# Side-chain swaps in a nanobody against a bacterial MoaD/ThiS family protein

The target was a MoaD/ThiS family protein from bacteria.

Target sequence: MENFPKPIKIKIFYDKDLKEITQKNSEESIVSEGIYFIDLLYFIFSSYPEISKIFPPGKLGLLLNGERPNEFDILEDGDEVSLIGVKEVEETRWN

Starting nanobody: DVQLVESGGGLVQPGGSLRLSCAASESISSILAIAWYRQGPGEQRELVAVIYNGGWIFYADSVKGRFTISRDNAKNMVYLLMSNLRPEDTAVYYCNRYRGEPWGQGTQVTVSS

The two are predicted to dock like this:
């Protein structure tokens, strides 16, 4: 309460499977400086509960600035987060 | 409001194991995320592990591979199994809703030879 973290902007990108839930390709989120990557996930799962239901662990790819994040990475202004759905392992010979 | 009470702390030797328990007064099945935190002597409280209702689990780097968080919705319990304990794991451990308040009394874990 005595210290007020600065607001930062995070860009969130949703692939085609996640768009079915979010109804958008991307959005900009304003969060406090100093939060963890997993805090952003908490906000996303709170906003879109169906994401965690449809994409449990192993079915959702997460990227922070194009790379695999560490869970307790600290977010910085301008960071880009991508959510990529993998609903099932498809064993098709053509795709 | 849901009350979360920690237990299972104690004195252990380095390399030892201990299981902490977090008992809820009400159903935890609707709580999105529950976490364990710890606060060492003279330190700020830090996040140790988080378990989401959807099965997502996250650990601090300092405890990965040694600690295991789990939840049993039927028993309204959350657990933290701590293995290969080190003196730096000495702290009061708290269980709470992730990003929630207020805080319970915690349970003391002391790792000393």
């Amino acid at each position: 309460m005595e210290n007020f973290p600065k607001p930062i902007k995070i860009k969130i990108f949703y692939d085609k499977d996640l768009k079915e839930i979010t109804q958008k390709n991307s959005e900009e989120s304003i969060v406090s400086e100093g939060i963890y990557f997993i805090d952003l996930l908490y906000f996303i799962f709170s906003s879109y509960p169906e994401i965690s239901k449809i994409f449990p662990p192993g079915k959702l790819g997460l990227l922070l600035n194009g790379e695999r994040p560490n869970e307790f990475d600290i977010l910085e202004d301008g960071d880009e987060v991508s959510l990529i759905g993998v609903k099932e392992v498809e064993e098709t010979r053509w795709n | 409001d849901v009350q979360l009470v920690e237990s299972g702390g104690g004195l252990v030797q380095p390399g030892g194991s201990l299981r902490l328990s977090c008992a809820a007064s009400e159903s935890i099945s609707s709580i999105l995320a529950i976490a364990w935190y710890r606060q060492g002597p003279g330190e700020q409280r830090e996040l140790v592990a988080v378990i989401y209702n959807g099965g997502w689990i996250f650990y601090a780097d300092s405890v990965k591979g040694r600690f295991t968080i789990s939840r049993d919705n039927a028993k309204n319990m959350v657990y933290l199994l701590m293995s290969n304990l080190r003196p730096e794991d000495t702290a009061v451990y708290y269980c709470n809703r992730y990003r929630g308040e207020p805080w319970g009394q915690g349970t003391q874990v002391t790792v000393s030879s």

Nothing was measured: every structure and outcome here came from computational prediction.

## Ala33→Thr and Gly55→Ala

With Ala33→Thr in CDR1 and Gly55→Ala in CDR2 (numbered sequentially along the chain), predicted binding was weaker than for the starting nanobody, which served as the reference. Ala33 had rested against the target's Tyr42, while Gly55 had grazed its Pro57. The variant could not be placed confidently on the target, so no contacts explained the loss. Both swaps were dropped.

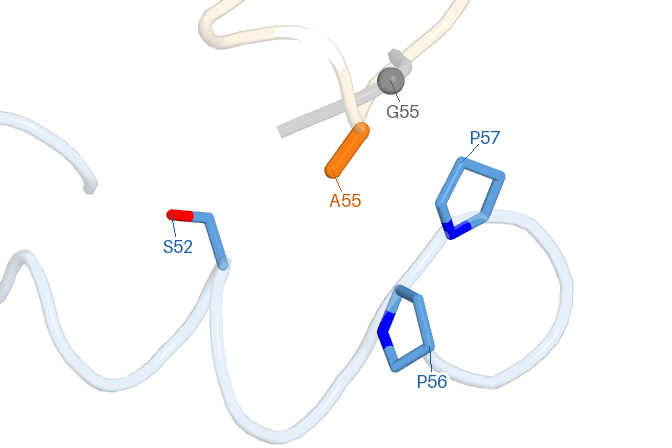
Gly55→Ala near target Ser52, Pro56 and Pro57, with the old residue in gray, the new in orange and the target's residues in blue. Throughout, dashed lines are the polar contacts of just the one model drawn; the text counts only contacts that most of the models share.

## Gly55→Asn and Tyr98→Arg

The prediction for Gly55→Asn with Tyr98→Arg was a loss of binding strength. In the reference, Tyr98 of CDR3 lay against target Ile38 and Tyr42 and hydrogen-bonded to Asp39. No reliable complex emerged for the variant, and neither swap could be blamed individually.

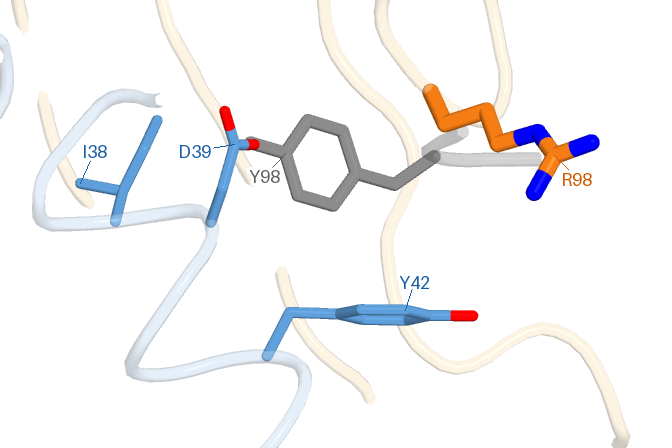
Tyr98→Arg beside target Ile38, Asp39 and Tyr42.

## Tyr52→Met and Tyr59→Lys

Modelled binding by the variant with Tyr52→Met and Tyr59→Lys, both in CDR2, far surpassed that of the reference. Met52 gave up the tyrosine's hydrogen bond to the backbone of target Ile38 but still packed against Tyr42 and Phe45. Position 59 stayed peripheral, brushing target Phe72 and now Glu71, and the binder's Arg99 gained packing against target Asp39.

Flexible, nonpolar methionine may have fitted the aromatic patch better than a rigid ring, although the swaps were not tested separately. Both entered the new reference.

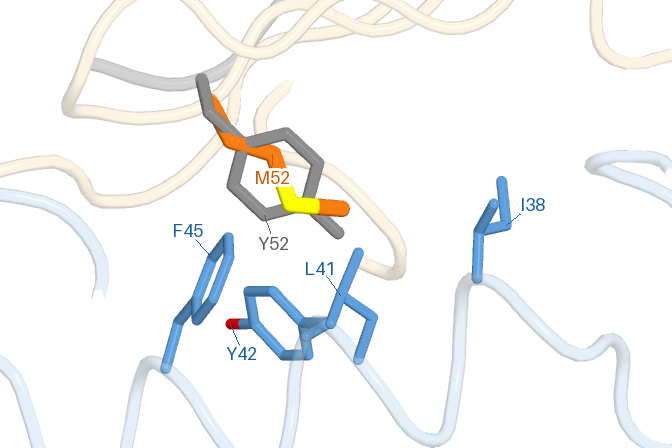
Tyr52→Met among target Ile38, Leu41, Tyr42 and Phe45.

## Leu32→Val

Carrying Leu32→Val in CDR1, the modelled complex appeared more stable than the reference. Valine met the same target residues as leucine: Tyr42, Phe45 and Ser46. Elsewhere, binder Ala60 and Tyr98 lost packing against target Phe72 and Asp39, respectively, so the contacts did not explain the gain. The shorter side chain may have sat more easily against the target's helix. Val32 was carried forward.

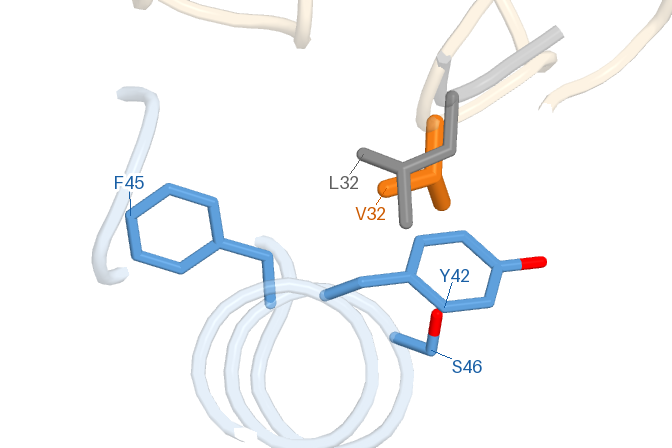
Leu32→Val against target Tyr42, Phe45 and Ser46.

## Val50→Asp and Lys59→Trp

Following Val50→Asp and Lys59→Trp in CDR2, the target was expected to be bound far worse than by the reference. Val50 had only skimmed target Ile38, whereas aspartate pressed against it. Trp59, like the lysine, hardly reached target Glu71 and Phe72. Putting a charge against a hydrophobic side chain tends to strip away its water without compensation, a plausible cause here, though the tryptophan may also have contributed.

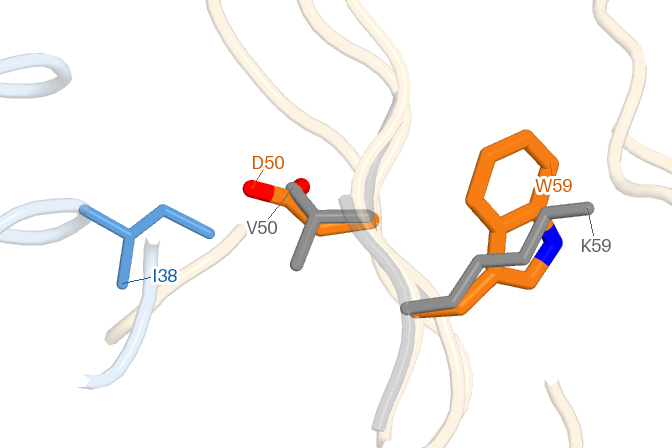
Val50→Asp and Lys59→Trp, shown with target Ile38.

## Val32→Phe and Gly54→Met

With Val32→Phe and Gly54→Met in place, computed binding was much weaker than for the reference. Phe32 retained target Tyr42 and Phe45 but lost Ser46. In CDR2, Met54 leaned on target Ser52 and Lys53, where glycine had made only glancing contact with the surface.

Binder Met52 lost target Phe45, and binder Trp56 lost its hydrogen bond to the backbone of target Phe55. The framework gained some packing, but its Asp61 came near the like-charged target Glu71. The added bulk may have shifted the whole nanobody.

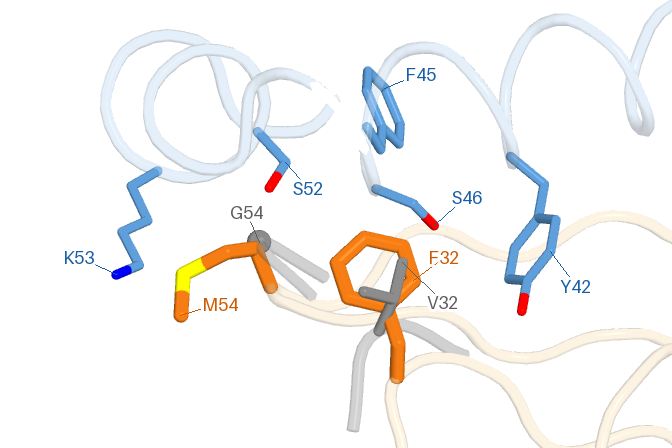
Val32→Phe and Gly54→Met with target Tyr42, Phe45, Ser46, Ser52 and Lys53.

## Tyr98→Lys

The prediction for Tyr98→Lys was a large loss. Tyrosine had offered packing to target Ile38 and Tyr42 and a hydrogen bond to Asp39. Lysine might seem a natural partner for that aspartate, but the variant had no trustworthy binding arrangement. As the earlier arginine variant had hinted, a positive charge apparently could not replace the aromatic ring.

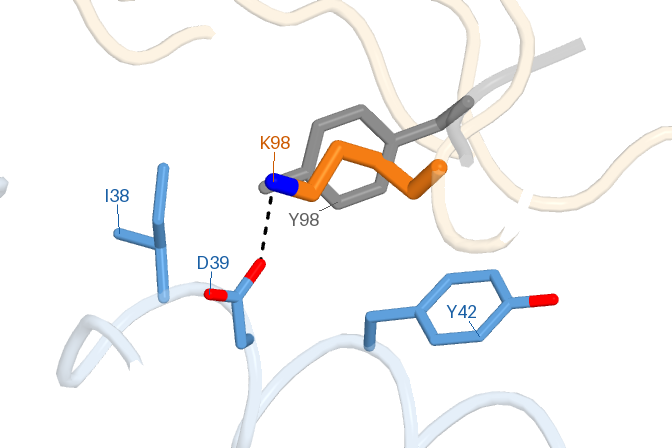
Tyr98→Lys near target Ile38, Asp39 and Tyr42.

## Val32→Pro

Predicted binding by the Val32→Pro variant trailed that of the reference by a wide margin. Where valine had nestled against target Tyr42, Phe45 and Ser46, proline merely grazed Tyr42. Proline restricts the backbone and lacks an amide hydrogen, so it may have bent CDR1 away from the helix.

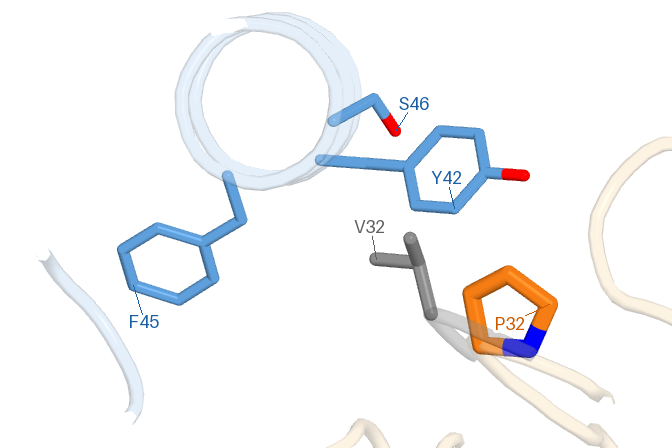
Val32→Pro with target Tyr42, Phe45 and Ser46.

## Ile57→Lys

Carrying Ile57→Lys in CDR2, the computed complex appeared more stable than the reference. Isoleucine had made no lasting contact with the target. Lys57 formed a backbone-to-backbone hydrogen bond with target Trp94 and packed against Asn95, at the C-terminus. Binder Trp56 and Phe58 also gained contact with Trp94, although framework Lys64 came near the like-charged target Arg93.

Because the new bond joined main-chain atoms, the side chain probably helped indirectly, perhaps by letting the target's tail settle alongside CDR2. This variant became the reference.

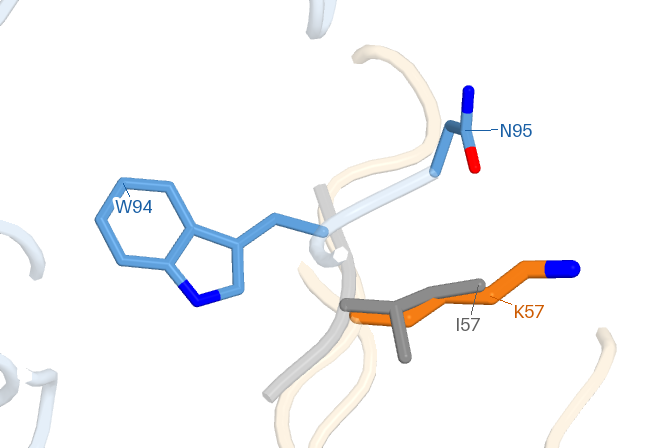
Ile57→Lys alongside target Trp94 and Asn95.

## Arg99→Gly

Following Arg99→Gly in CDR3, the nanobody was predicted to bind far worse than the reference. Arginine had formed a salt bridge with target Asp39 and lain against Tyr42 and Phe43. Glycine, with no side chain, kept none of this. Binder Val32, Val50 and Trp56 also lost packing against target Ser46, Ile38 and Leu41, respectively, suggesting that Arg99 helped seat the wider interface.

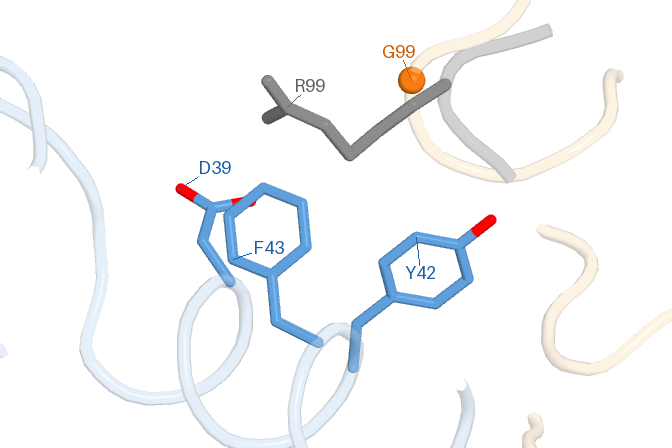
Arg99→Gly facing target Asp39, Tyr42 and Phe43.

## Trp56→Phe and Arg99→Lys

With Trp56→Phe in CDR2 and Arg99→Lys in CDR3, modelled binding was far weaker than for the reference. Phe56 kept much of the tryptophan's packing and added target Ser52, but lost Leu41, Leu62 and the hydrogen bond to the Phe55 backbone, for which its ring has no donor. Lys99 preserved the salt bridge to target Asp39 but not the packing against Tyr42 and Phe43. Each seemingly conservative swap thus shed interactions, and their shares of the loss could not be separated.

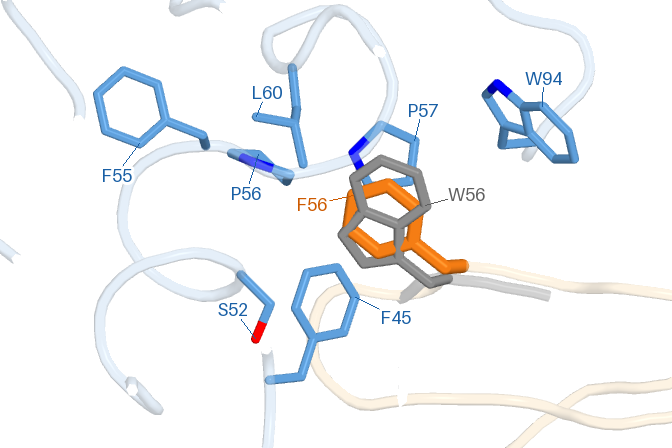
Trp56→Phe among target Phe45, Ser52, Phe55, Pro56, Pro57, Leu60 and Trp94.

## Phe58→Leu

The computed result for Phe58→Leu in CDR2 was a large loss. Phenylalanine had spanned target Ile38, Leu41, Glu71 and Trp94. Leucine held on to Ile38 and Glu71 and picked up Phe72, but no longer reached Leu41 or Trp94. Hydrophobicity alone seemed insufficient at a site that suited a broad, flat ring.

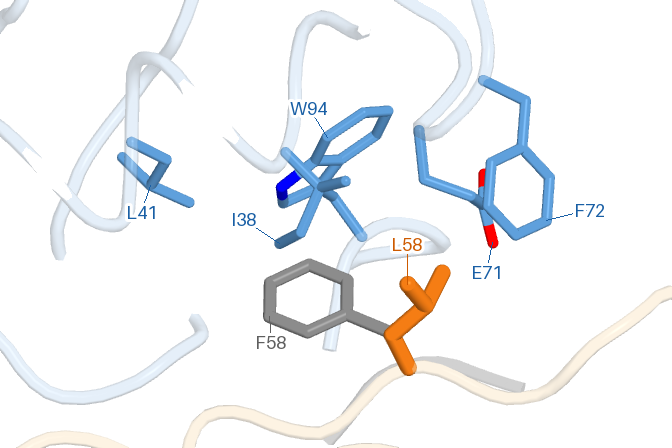
Phe58→Leu among target Ile38, Leu41, Glu71, Phe72 and Trp94.

## Tyr98→Asn

Predicted binding by the Tyr98→Asn variant fell far short of the reference. Asparagine still touched target Tyr42 but lost the hydrogen bond to Asp39, and the neighboring binder Arg99 came off target Tyr42 and Phe43. Tyrosine's length and ring may have served both to reach the aspartate and to hold the arginine in position.

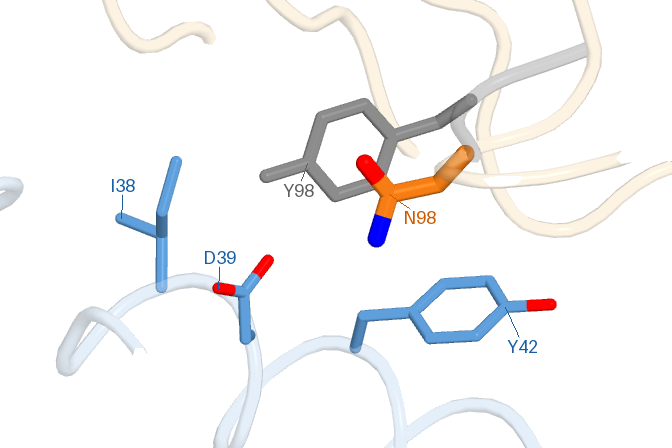
Tyr98→Asn with target Ile38, Asp39 and Tyr42.

## Gly55→Tyr

Carrying Gly55→Tyr, the modelled complex appeared much less stable than the reference. Glycine had only brushed target Pro57, Trp94 and Asn95. Tyrosine packed against target Pro56 and Pro57, and binder Asn53 gained a hydrogen bond to target Ser52, so the contacts did not account for the loss. The loop may need a backbone shape that glycine adopts most easily, which would also fit the earlier variants containing Ala55 or Asn55.

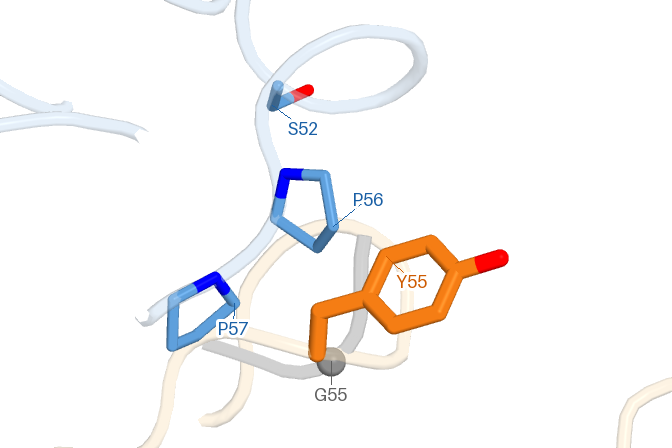
Gly55→Tyr beside target Ser52, Pro56 and Pro57.

## Gly54→Ser and Lys57→Thr

Following Gly54→Ser and Lys57→Thr, the target was expected to be held far less well than by the reference. Ser54, like glycine, lightly touched target Ser52, Pro56 and Pro57, and also skimmed Phe45. Thr57 lost the links to target Trp94 and Asn95 and only grazed Glu71. Binder Trp56 lost target Leu41 and its bond to the Phe55 backbone. New packing by binder Ala60 and Tyr98 evidently did not compensate.

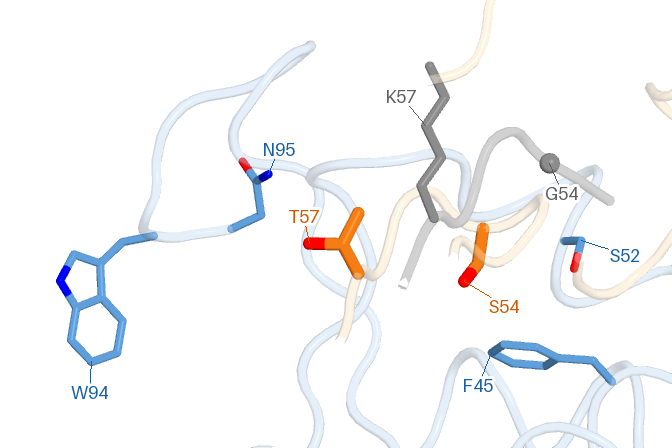
Gly54→Ser and Lys57→Thr with target Phe45, Ser52, Trp94 and Asn95.

## Lys57→Thr

With Lys57→Thr alone in place, predicted binding was weaker than for the reference. The backbone bond to target Trp94 and the packing against Asn95 disappeared, leaving threonine without a steady partner. Threonine and the original isoleucine both branch close to the backbone, which may have hindered pairing with the target's tail. The loss was smaller than in the preceding variant, suggesting that Ser54 had carried a cost of its own.

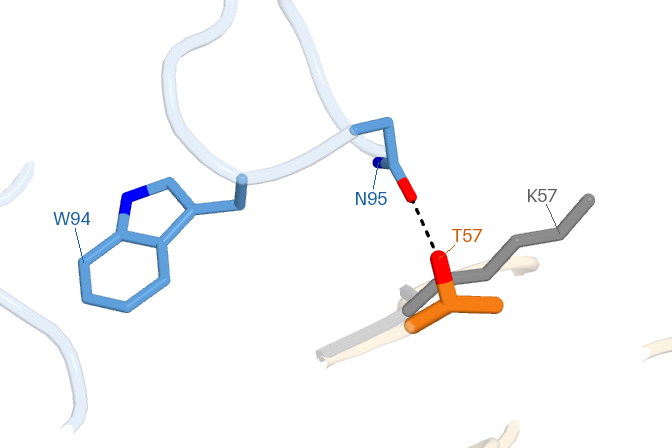
Lys57→Thr near target Trp94 and Asn95.

## Met52→Phe and Asn53→Ser

The prediction for Met52→Phe with Asn53→Ser, both in CDR2, was a loss. Phe52 met target Ile38, Tyr42 and Phe45 as methionine had, and position 53 remained at the fringe of target Ser52. Binder Trp56, however, lost target Leu41. A stiff ring at 52 may have disturbed nearby packing, in keeping with the earlier gain when tyrosine was replaced, but an effect of Ser53 could not be excluded.

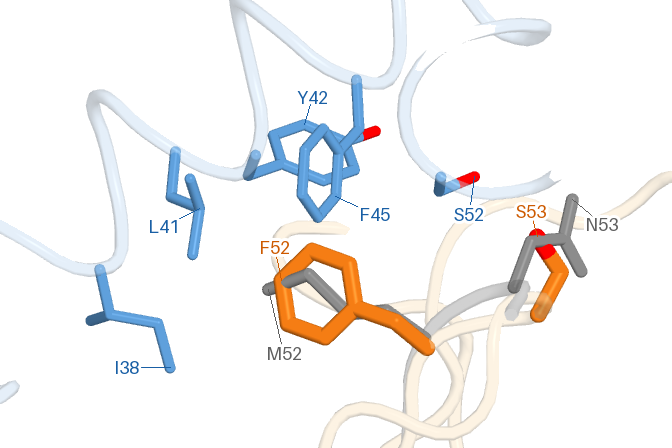
Met52→Phe and Asn53→Ser with target Ile38, Leu41, Tyr42, Phe45 and Ser52.

## Phe58→Val and Arg99→Pro

Computed binding by the variant with Phe58→Val and Arg99→Pro lagged far behind that of the reference. Val58 no longer reached target Leu41, and Pro99 kept target Tyr42 but lost Phe43 and the salt bridge to Asp39. Despite some new packing by binder Met52 and Tyr98, other contacts gave way, including the backbone bond between binder Lys57 and target Trp94. Both positions had already proved sensitive, so either swap could have contributed.

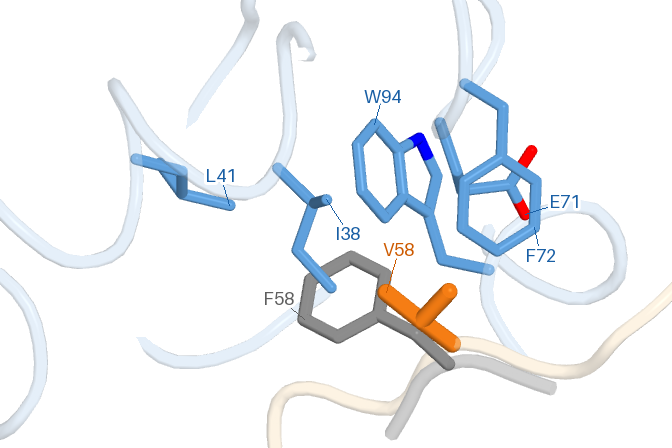
Phe58→Val among target Ile38, Leu41, Glu71, Phe72 and Trp94.

## The design with Leu32→Val, Tyr52→Met, Ile57→Lys and Tyr59→Lys

The best design carried these four swaps. Its interface was modelled with confidence, and it was predicted to bind far better than the starting nanobody.

Final nanobody: DVQLVESGGGLVQPGGSLRLSCAASESISSIVAIAWYRQGPGEQRELVAVIMNGGWKFKADSVKGRFTISRDNAKNMVYLLMSNLRPEDTAVYYCNRYRGEPWGQGTQVTVSS

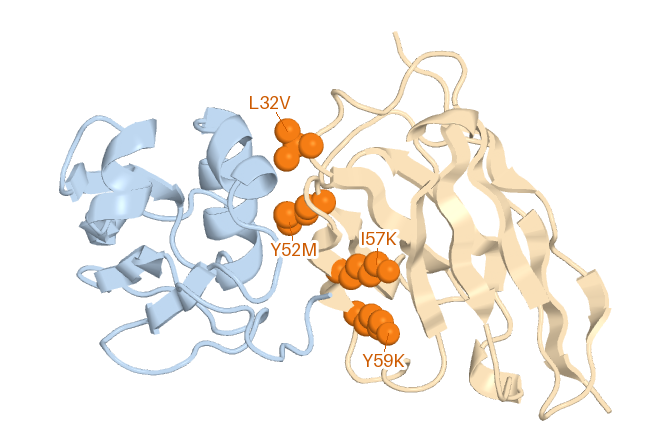
The whole final complex, with the target in pale blue, the binder in pale orange and the side chains that differ from the start as orange spheres.

## What this target wants from a binder

The predictions favored a close, largely hydrophobic fit to the target's helical face at Ile38, Leu41, Tyr42 and Phe45. On the binder, that meant compact valine at 32, nonpolar Val50, flexible methionine at 52 and the large rings of Trp56 and Phe58. Met52 arrived together with the peripheral Lys59, so their credit remained shared.

Polar interactions were favored where they came with packing. Binder Tyr98 and Arg99 both engaged target Asp39 while lying against Tyr42, and binder Trp56 bonded to the backbone of target Phe55. Lysine at 57 was preferred over isoleucine or threonine, apparently because it let CDR2 pair with the target's tail.

The predictions argued against replacing the binder's Gly54 or Gly55, shrinking its aromatic side chains at 56, 58 and 98, giving up Arg99, or putting proline at 32. On the evidence of paired swaps only, they also disfavored a negative charge at 50 and a bulky ring at 32 or 52.